The site on this bacterial heme-binding protein poses a mixed chemical problem: nonpolar side chains lie among charged ones, across helices and loops. A binder must cover the greasy patches without burying polar groups that have no partner.

Target sequence: MASGLTLERVEQCLQQGKAEAQRLGVEAAIVVVDAAGHLMGALRFAEALWVTPQIAQAKATTAVAFRASTAELETRWQERPMFANSVLNLSPGQFVVGKGAVPIVMDGTVVGAVGVSGGIPADLDHTIAEAAVA

Starting nanobody: QVQLVESGGGLVQPGGSLRLSCAASGSVSSIKSMGWYRQAPGEQRESVASMNRKGGAYYADSVKGRFTISRDNAKNTVALQMNSLKPEDTAVYYCHAVSYRRLKILEYWGQGTQVTVSS

This is the structural model for those sequences.
Amino acid sequence: MASGLTLERVEQCLQQGKAEAQRLGVEAAIVVVDAAGHLMGALRFAEALWVTPQIAQAKATTAVAFRASTAELETRWQERPMFANSVLNLSPGQFVVGKGAVPIVMDGTVVGAVGVSGGIPADLDHTIAEAAVA
Amino acid sequence: QVQLVESGGGLVQPGGSLRLSCAASGSVSSIKSMGWYRQAPGEQRESVASMNRKGGAYYADSVKGRFTISRDNAKNTVALQMNSLKPEDTAVYYCHAVSYRRLKILEYWGQGTQVTVSS
């Protein structure tokens, strides 16, 4: 049983996310990071804003760092804004808390995450990320 | 410049149905998606459903299977058929549209229409 994030799995996640973004009409960026938060793959739809891939990557980095979807983290931290702001300032630009990132779990272990940005509302980003890891 | 006007809200008994409609005017050719948000008293505004120009639809889990979004591209309208209504569906419903223009993403909002489901 494979215990790490393979390139084949990364490509599968990207293609599954792309298909859902196309279905929803979202000009998205979709990023996959490994368990250490390092970039494994990305794609950007042509009309996505230039900043969108950076946001998607930061969402993915946040999801692996806390082993939770960024939708869950939004809920968890909504009554702790000072803590959430402190976390974001640990490494400027590396963390974004906002719906759109979902951990990749293999055999009960978080091995990476998919991050998505570009959807309005951000629930679309979360939906795309869920489809990507499915 | 896009203007959105909602209609169809009202008072209904639990288990009943309502159909909301939203008409877009102005620069409507630039609209990529249209949809609905709702806000109950004391709650944050939440997404309910949206539909892109080609018919791809999103639904919140809380309404999936009970609500149906549809678009009439010729009339630039979006409708929300709300069936099996529950008291928890009581809220102001807002029409929402997203437009992509070169270098900008623009969001437009209607004034809202009240939906009340009496227990």

All binding labels here come from computed structures and their evaluation, not from experiments. Residues are numbered sequentially along each chain, without an antibody numbering scheme. Each edit alters the nanobody's parent sequence, meaning the best design so far.

## Trial 1: Leu103

What does p.Leu103Gly do in CDR3?

Result: The edit is predicted to boost binding and enters the parent sequence. Leucine has no steady target contact, and glycine only grazes the target's Leu49. So little contact hardly explains the gain, though glycine's flexibility may help the loop settle.

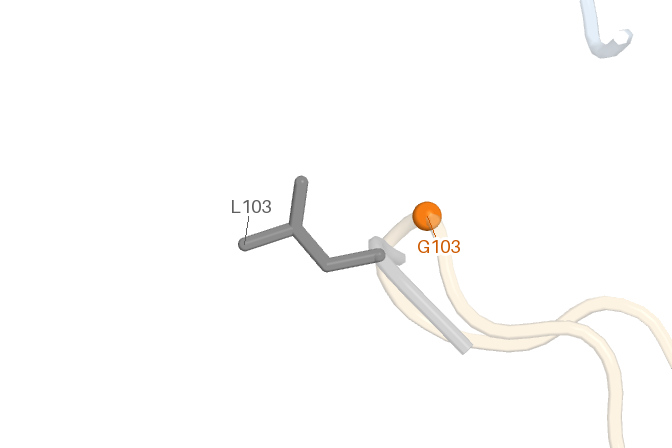
The p.Leu103Gly site, with no target residue near enough to draw; close-ups show old side chains in gray, new ones in orange and target residues in blue. These views use one predicted model apiece and draw its polar contacts as dashes; the text counts only contacts that most of the models share.

## Trial 2: Lys104

How does the neighboring CDR3 edit p.Lys104Ala fare?

Result: Predicted binding is essentially unchanged, so lysine stays. Neither residue holds a contact with the target, suggesting that this charge matters little.

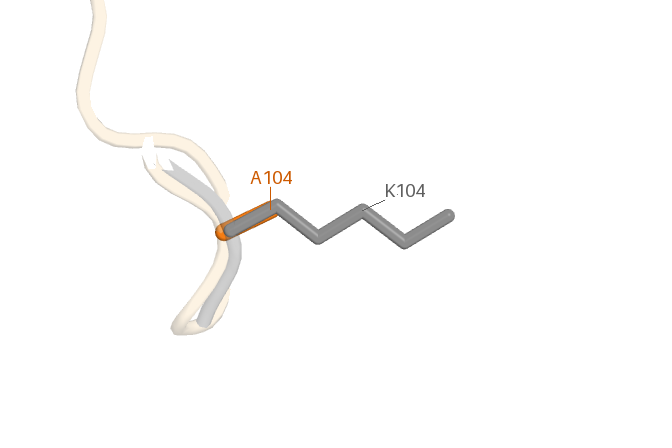
The p.Lys104Ala site, with no target residue within drawing range.

## Trial 3: Gly56

What follows from p.Gly56Gln in CDR2?

Result: This edit is predicted to diminish binding sharply and is dropped. Glycine just brushes the target's Arg23, whereas with glutamine the complex cannot be modelled reliably. The loop may need glycine's small size or its unusual backbone angles.

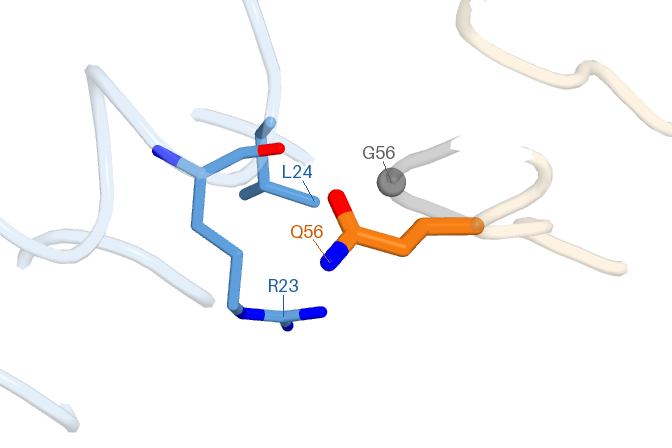
The edit p.Gly56Gln beside target Arg23 and Leu24.

## Trial 4: Asn52

What is the effect of p.Asn52Leu, also in CDR2?

Result: Predicted binding is greatly diminished, and asparagine stays. It hydrogen-bonds to the backbone of target Arg23 and Leu24 and rests against Leu24 and Gly25. The leucine variant has no dependable bound arrangement, probably because a hydrocarbon side chain cannot supply those bonds.

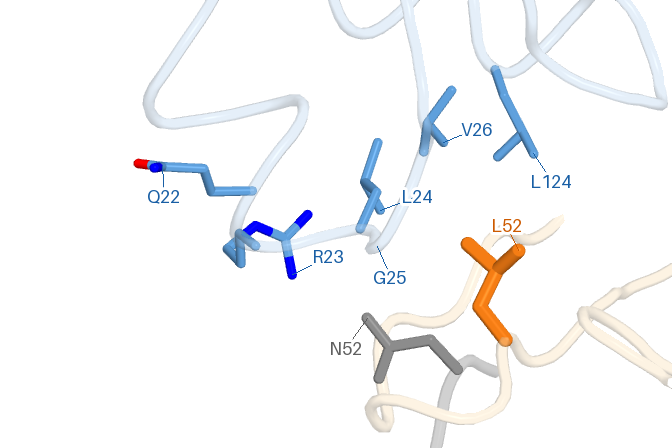
The edit p.Asn52Leu with target Gln22 through Val26 and Leu124.

## Trial 5: Lys54

What comes of reversing a CDR2 charge with p.Lys54Glu?

Result: The reversal is predicted to boost binding and is carried forward. Neither side chain steadily touches the target. Elsewhere, binder Lys32 gains a salt bridge to target Glu27, while binder Asn52 loses its bond to the target's Leu24 backbone. The benefit seems indirect, perhaps through loop positioning.

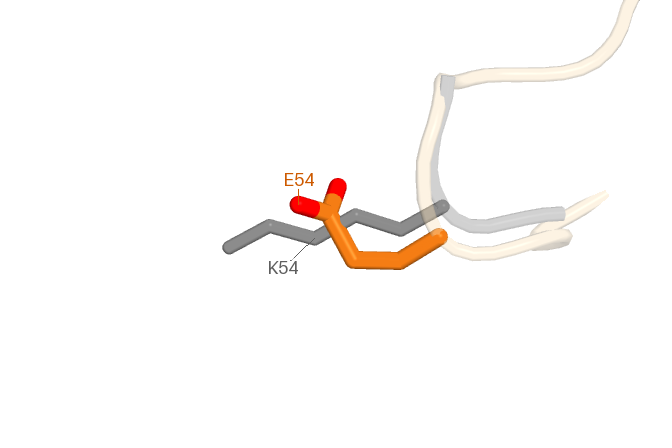
The p.Lys54Glu site, too far from the target for any of its residues to appear.

## Trial 6: Tyr100

How does p.Tyr100Leu in CDR3 compare?

Result: Leucine is predicted to diminish binding, so tyrosine remains. The ring lies against target Glu27 and Glu47, while leucine finds no lasting contact. Binder Lys32 loses its salt bridge, and binder Asn52 stops packing against target Leu24 and Gly25, though it regains the Leu24 backbone bond. The ring may steady this whole region.

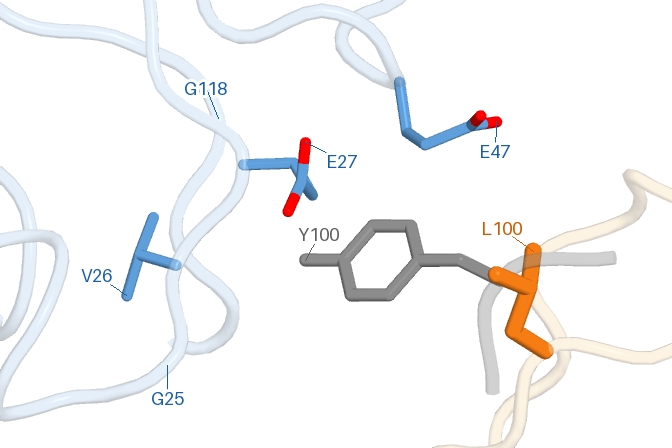
The edit p.Tyr100Leu near target Gly25, Glu27, Glu47 and Gly118.

## Trial 7: Ala57

What happens with p.Ala57Pro in CDR2?

Result: Predicted binding holds about level, and the parent sequence keeps alanine. Both residues hydrogen-bond through their backbone to target Arg23. Binder Gly56 gains a backbone bond to Arg23, and binder Asn52 shifts its bonding from Arg23 to the target's Leu24 and Gly25 backbone. However, binder Lys32 loses its salt bridge and binder Tyr37 leaves target Pro121, so gains and losses plausibly cancel.

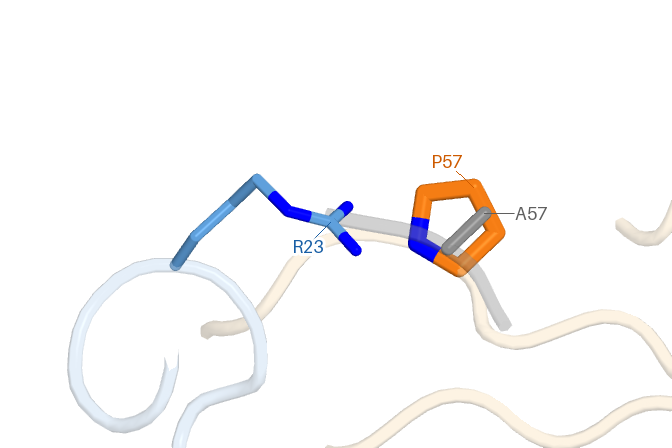
The edit p.Ala57Pro next to target Arg23.

## Trial 8: Tyr58

Where does p.Tyr58Ile in CDR2 lead?

Result: It is predicted to diminish binding severely and is set aside. Tyrosine covers target Asp123 and Leu124 and hydrogen-bonds to Asp123. With isoleucine, no trustworthy docking emerges. A short, branched side chain is likely a poor substitute for a broad ring against this helix.

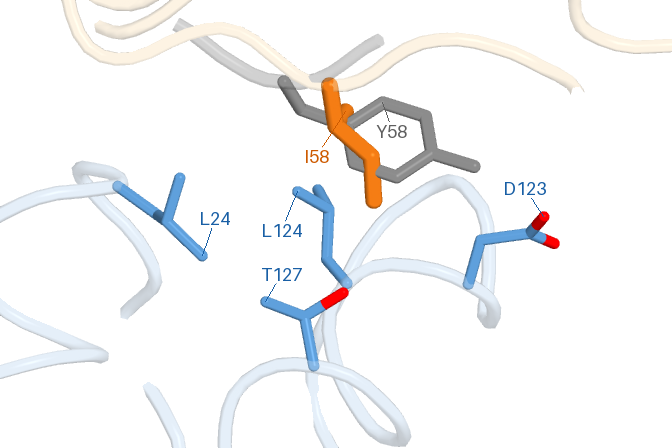
The edit p.Tyr58Ile facing target Leu24, Asp123, Leu124 and Thr127.

## Trial 9: Ser33

What does p.Ser33Thr change in CDR1?

Result: Threonine brings a predicted boost in binding and joins the parent sequence. Serine has no steady contact, but threonine nestles against target Gly25, where its extra methyl group probably fills space. Binder Asn52 also gains a bond to the target's Gln22 backbone, while binder Tyr58 loses its bond to target Asp123.

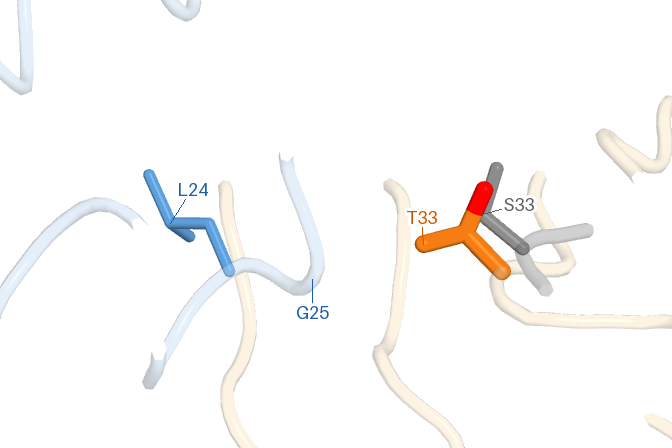
The edit p.Ser33Thr beside target Leu24 and Gly25.

## Trial 10: Tyr58

How does p.Tyr58Trp fare in CDR2?

Result: Tryptophan is predicted to boost binding and is retained. It keeps tyrosine's packing against target Asp123 and Leu124 and extends to Thr127, which it both touches and hydrogen-bonds. The larger ring, with its NH donor, appears to suit this partly polar helix face.

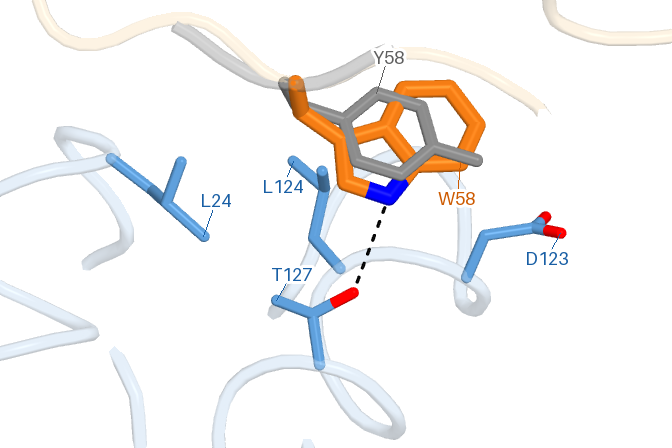
The edit p.Tyr58Trp facing target Leu24, Asp123, Leu124 and Thr127.

## Trial 11: Lys32

What follows from p.Lys32Thr in CDR1?

Result: Binding is predicted to diminish, so lysine stays. It lies along target Gly25 and forms the salt bridge to Glu27, and the short, neutral threonine does neither. Binder Thr33 and Asn52 also lose touch with Gly25, and Asn52 gives up its bond to target Gln22.

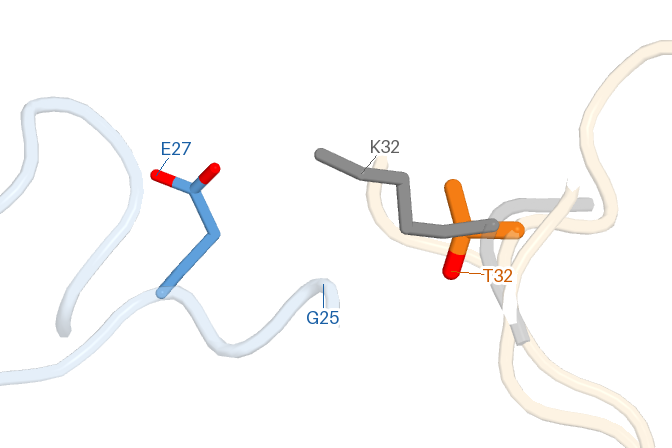
The edit p.Lys32Thr near target Gly25 and Glu27.

## Trial 12: Tyr100

What is the effect of p.Tyr100Ile in CDR3?

Result: Predicted binding is heavily diminished, and the edit is discarded. Like leucine, isoleucine fails to keep tyrosine's contacts with target Glu27 and Glu47. Binder Lys32 and Thr33 come away from target Gly25, and binder Asn52 trades its target Gln22 backbone bond for one to Leu24. Both variants suggest that hydrophobicity cannot replace the ring's reach and shape.

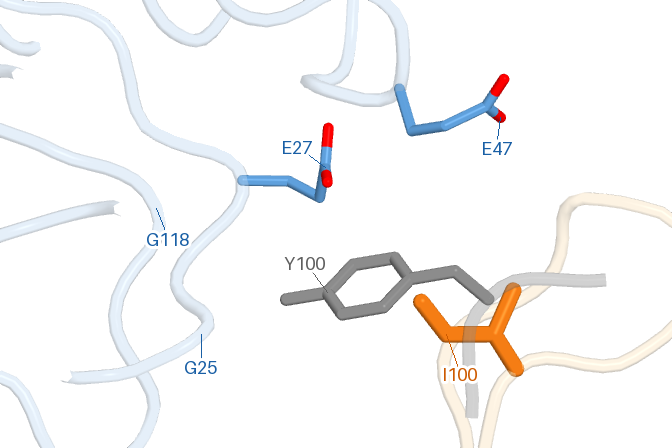
The edit p.Tyr100Ile with target Gly25, Glu27, Glu47 and Gly118.

## Trial 13: Trp58

What does p.Trp58Ile do in CDR2?

Result: This edit is predicted to diminish binding steeply, so tryptophan remains. Isoleucine still touches target Asp123, Leu124 and Thr127, but loses the hydrogen bond. Binder Lys32, Ala57 and Tyr100 also lose their links to target Gly25, Arg23 and Glu47, respectively. As in trial 8, an aromatic ring seems to help seat the whole nanobody.

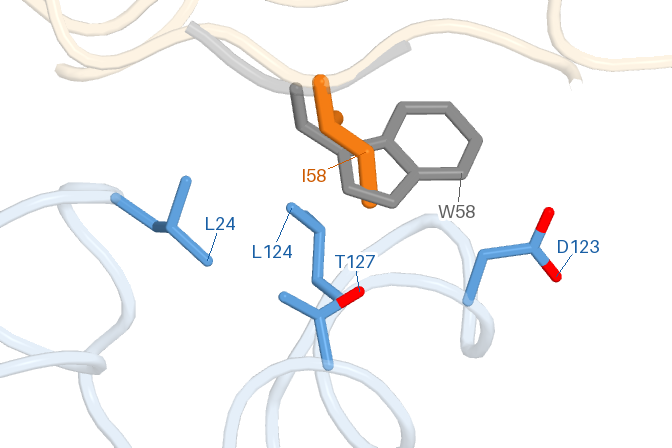
The edit p.Trp58Ile opposite target Leu24, Asp123, Leu124 and Thr127.

## Trial 14: Lys32

How does p.Lys32Gln in CDR1 compare?

Result: Glutamine is predicted to diminish binding and is not adopted. It preserves the packing against target Gly25 but cannot form the salt bridge to Glu27. Together with the threonine variant, this points to the positive charge as important.

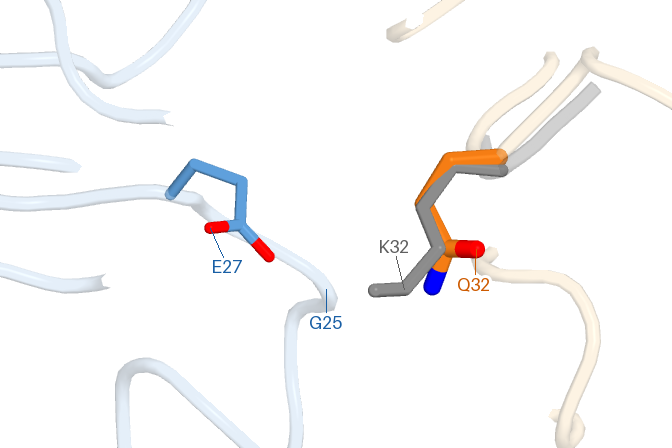
The edit p.Lys32Gln near target Gly25 and Glu27.

## Trial 15: Ile105

What comes of p.Ile105Gly in CDR3?

Result: Predicted binding diminishes, and isoleucine stays. It leans on target Leu49, whereas glycine only skims Ile120. Binder Tyr100 gains a bond to the target's Gly118 backbone but leaves Glu47. Losing the nonpolar contact probably outweighs that new bond.

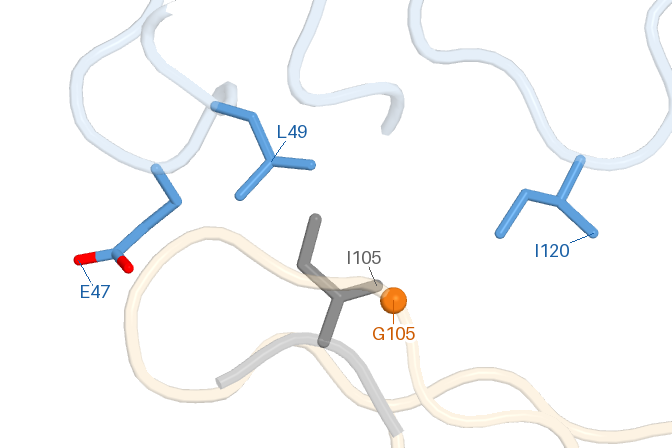
The edit p.Ile105Gly with target Glu47, Leu49 and Ile120.

## What this target wants

The best design carries p.Ser33Thr, p.Lys54Glu, p.Tyr58Trp and p.Leu103Gly. It is predicted to bind far better than the starting nanobody, with a confidently modelled interface.

Final nanobody: QVQLVESGGGLVQPGGSLRLSCAASGSVSSIKTMGWYRQAPGEQRESVASMNREGGAWYADSVKGRFTISRDNAKNTVALQMNSLKPEDTAVYYCHAVSYRRGKILEYWGQGTQVTVSS

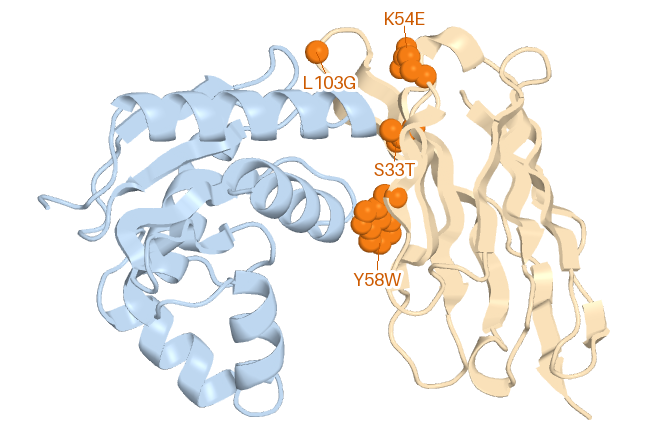
The final complex, with the target in pale blue, the binder in pale orange and side chains that differ from the start as orange spheres.

The predictions favor aromatic anchors on the binder: Trp58 against target Asp123, Leu124 and Thr127, and Tyr100 against target Glu27 and Glu47. They also favor hydrogen bonding from binder Asn52 to the target's Gln22 and Arg23 backbone, a positive Lys32 opposite target Glu27, a compact Thr33 against target Gly25, and a nonpolar Ile105 on target Leu49.

The binder's Ala57 backbone bonds to target Arg23. Its framework Tyr37 and Ser47 meet target Pro121, and its Val98 and Glu107 meet Ile120, although preferences at these framework and CDR3 positions are untested. Binder Glu54 and Gly103 are favored despite little or no direct contact.

The predictions argue against branched aliphatic replacements at binder positions 52, 58 and 100, a neutral residue at 32, added bulk at 56, and removal of the side chain at 105.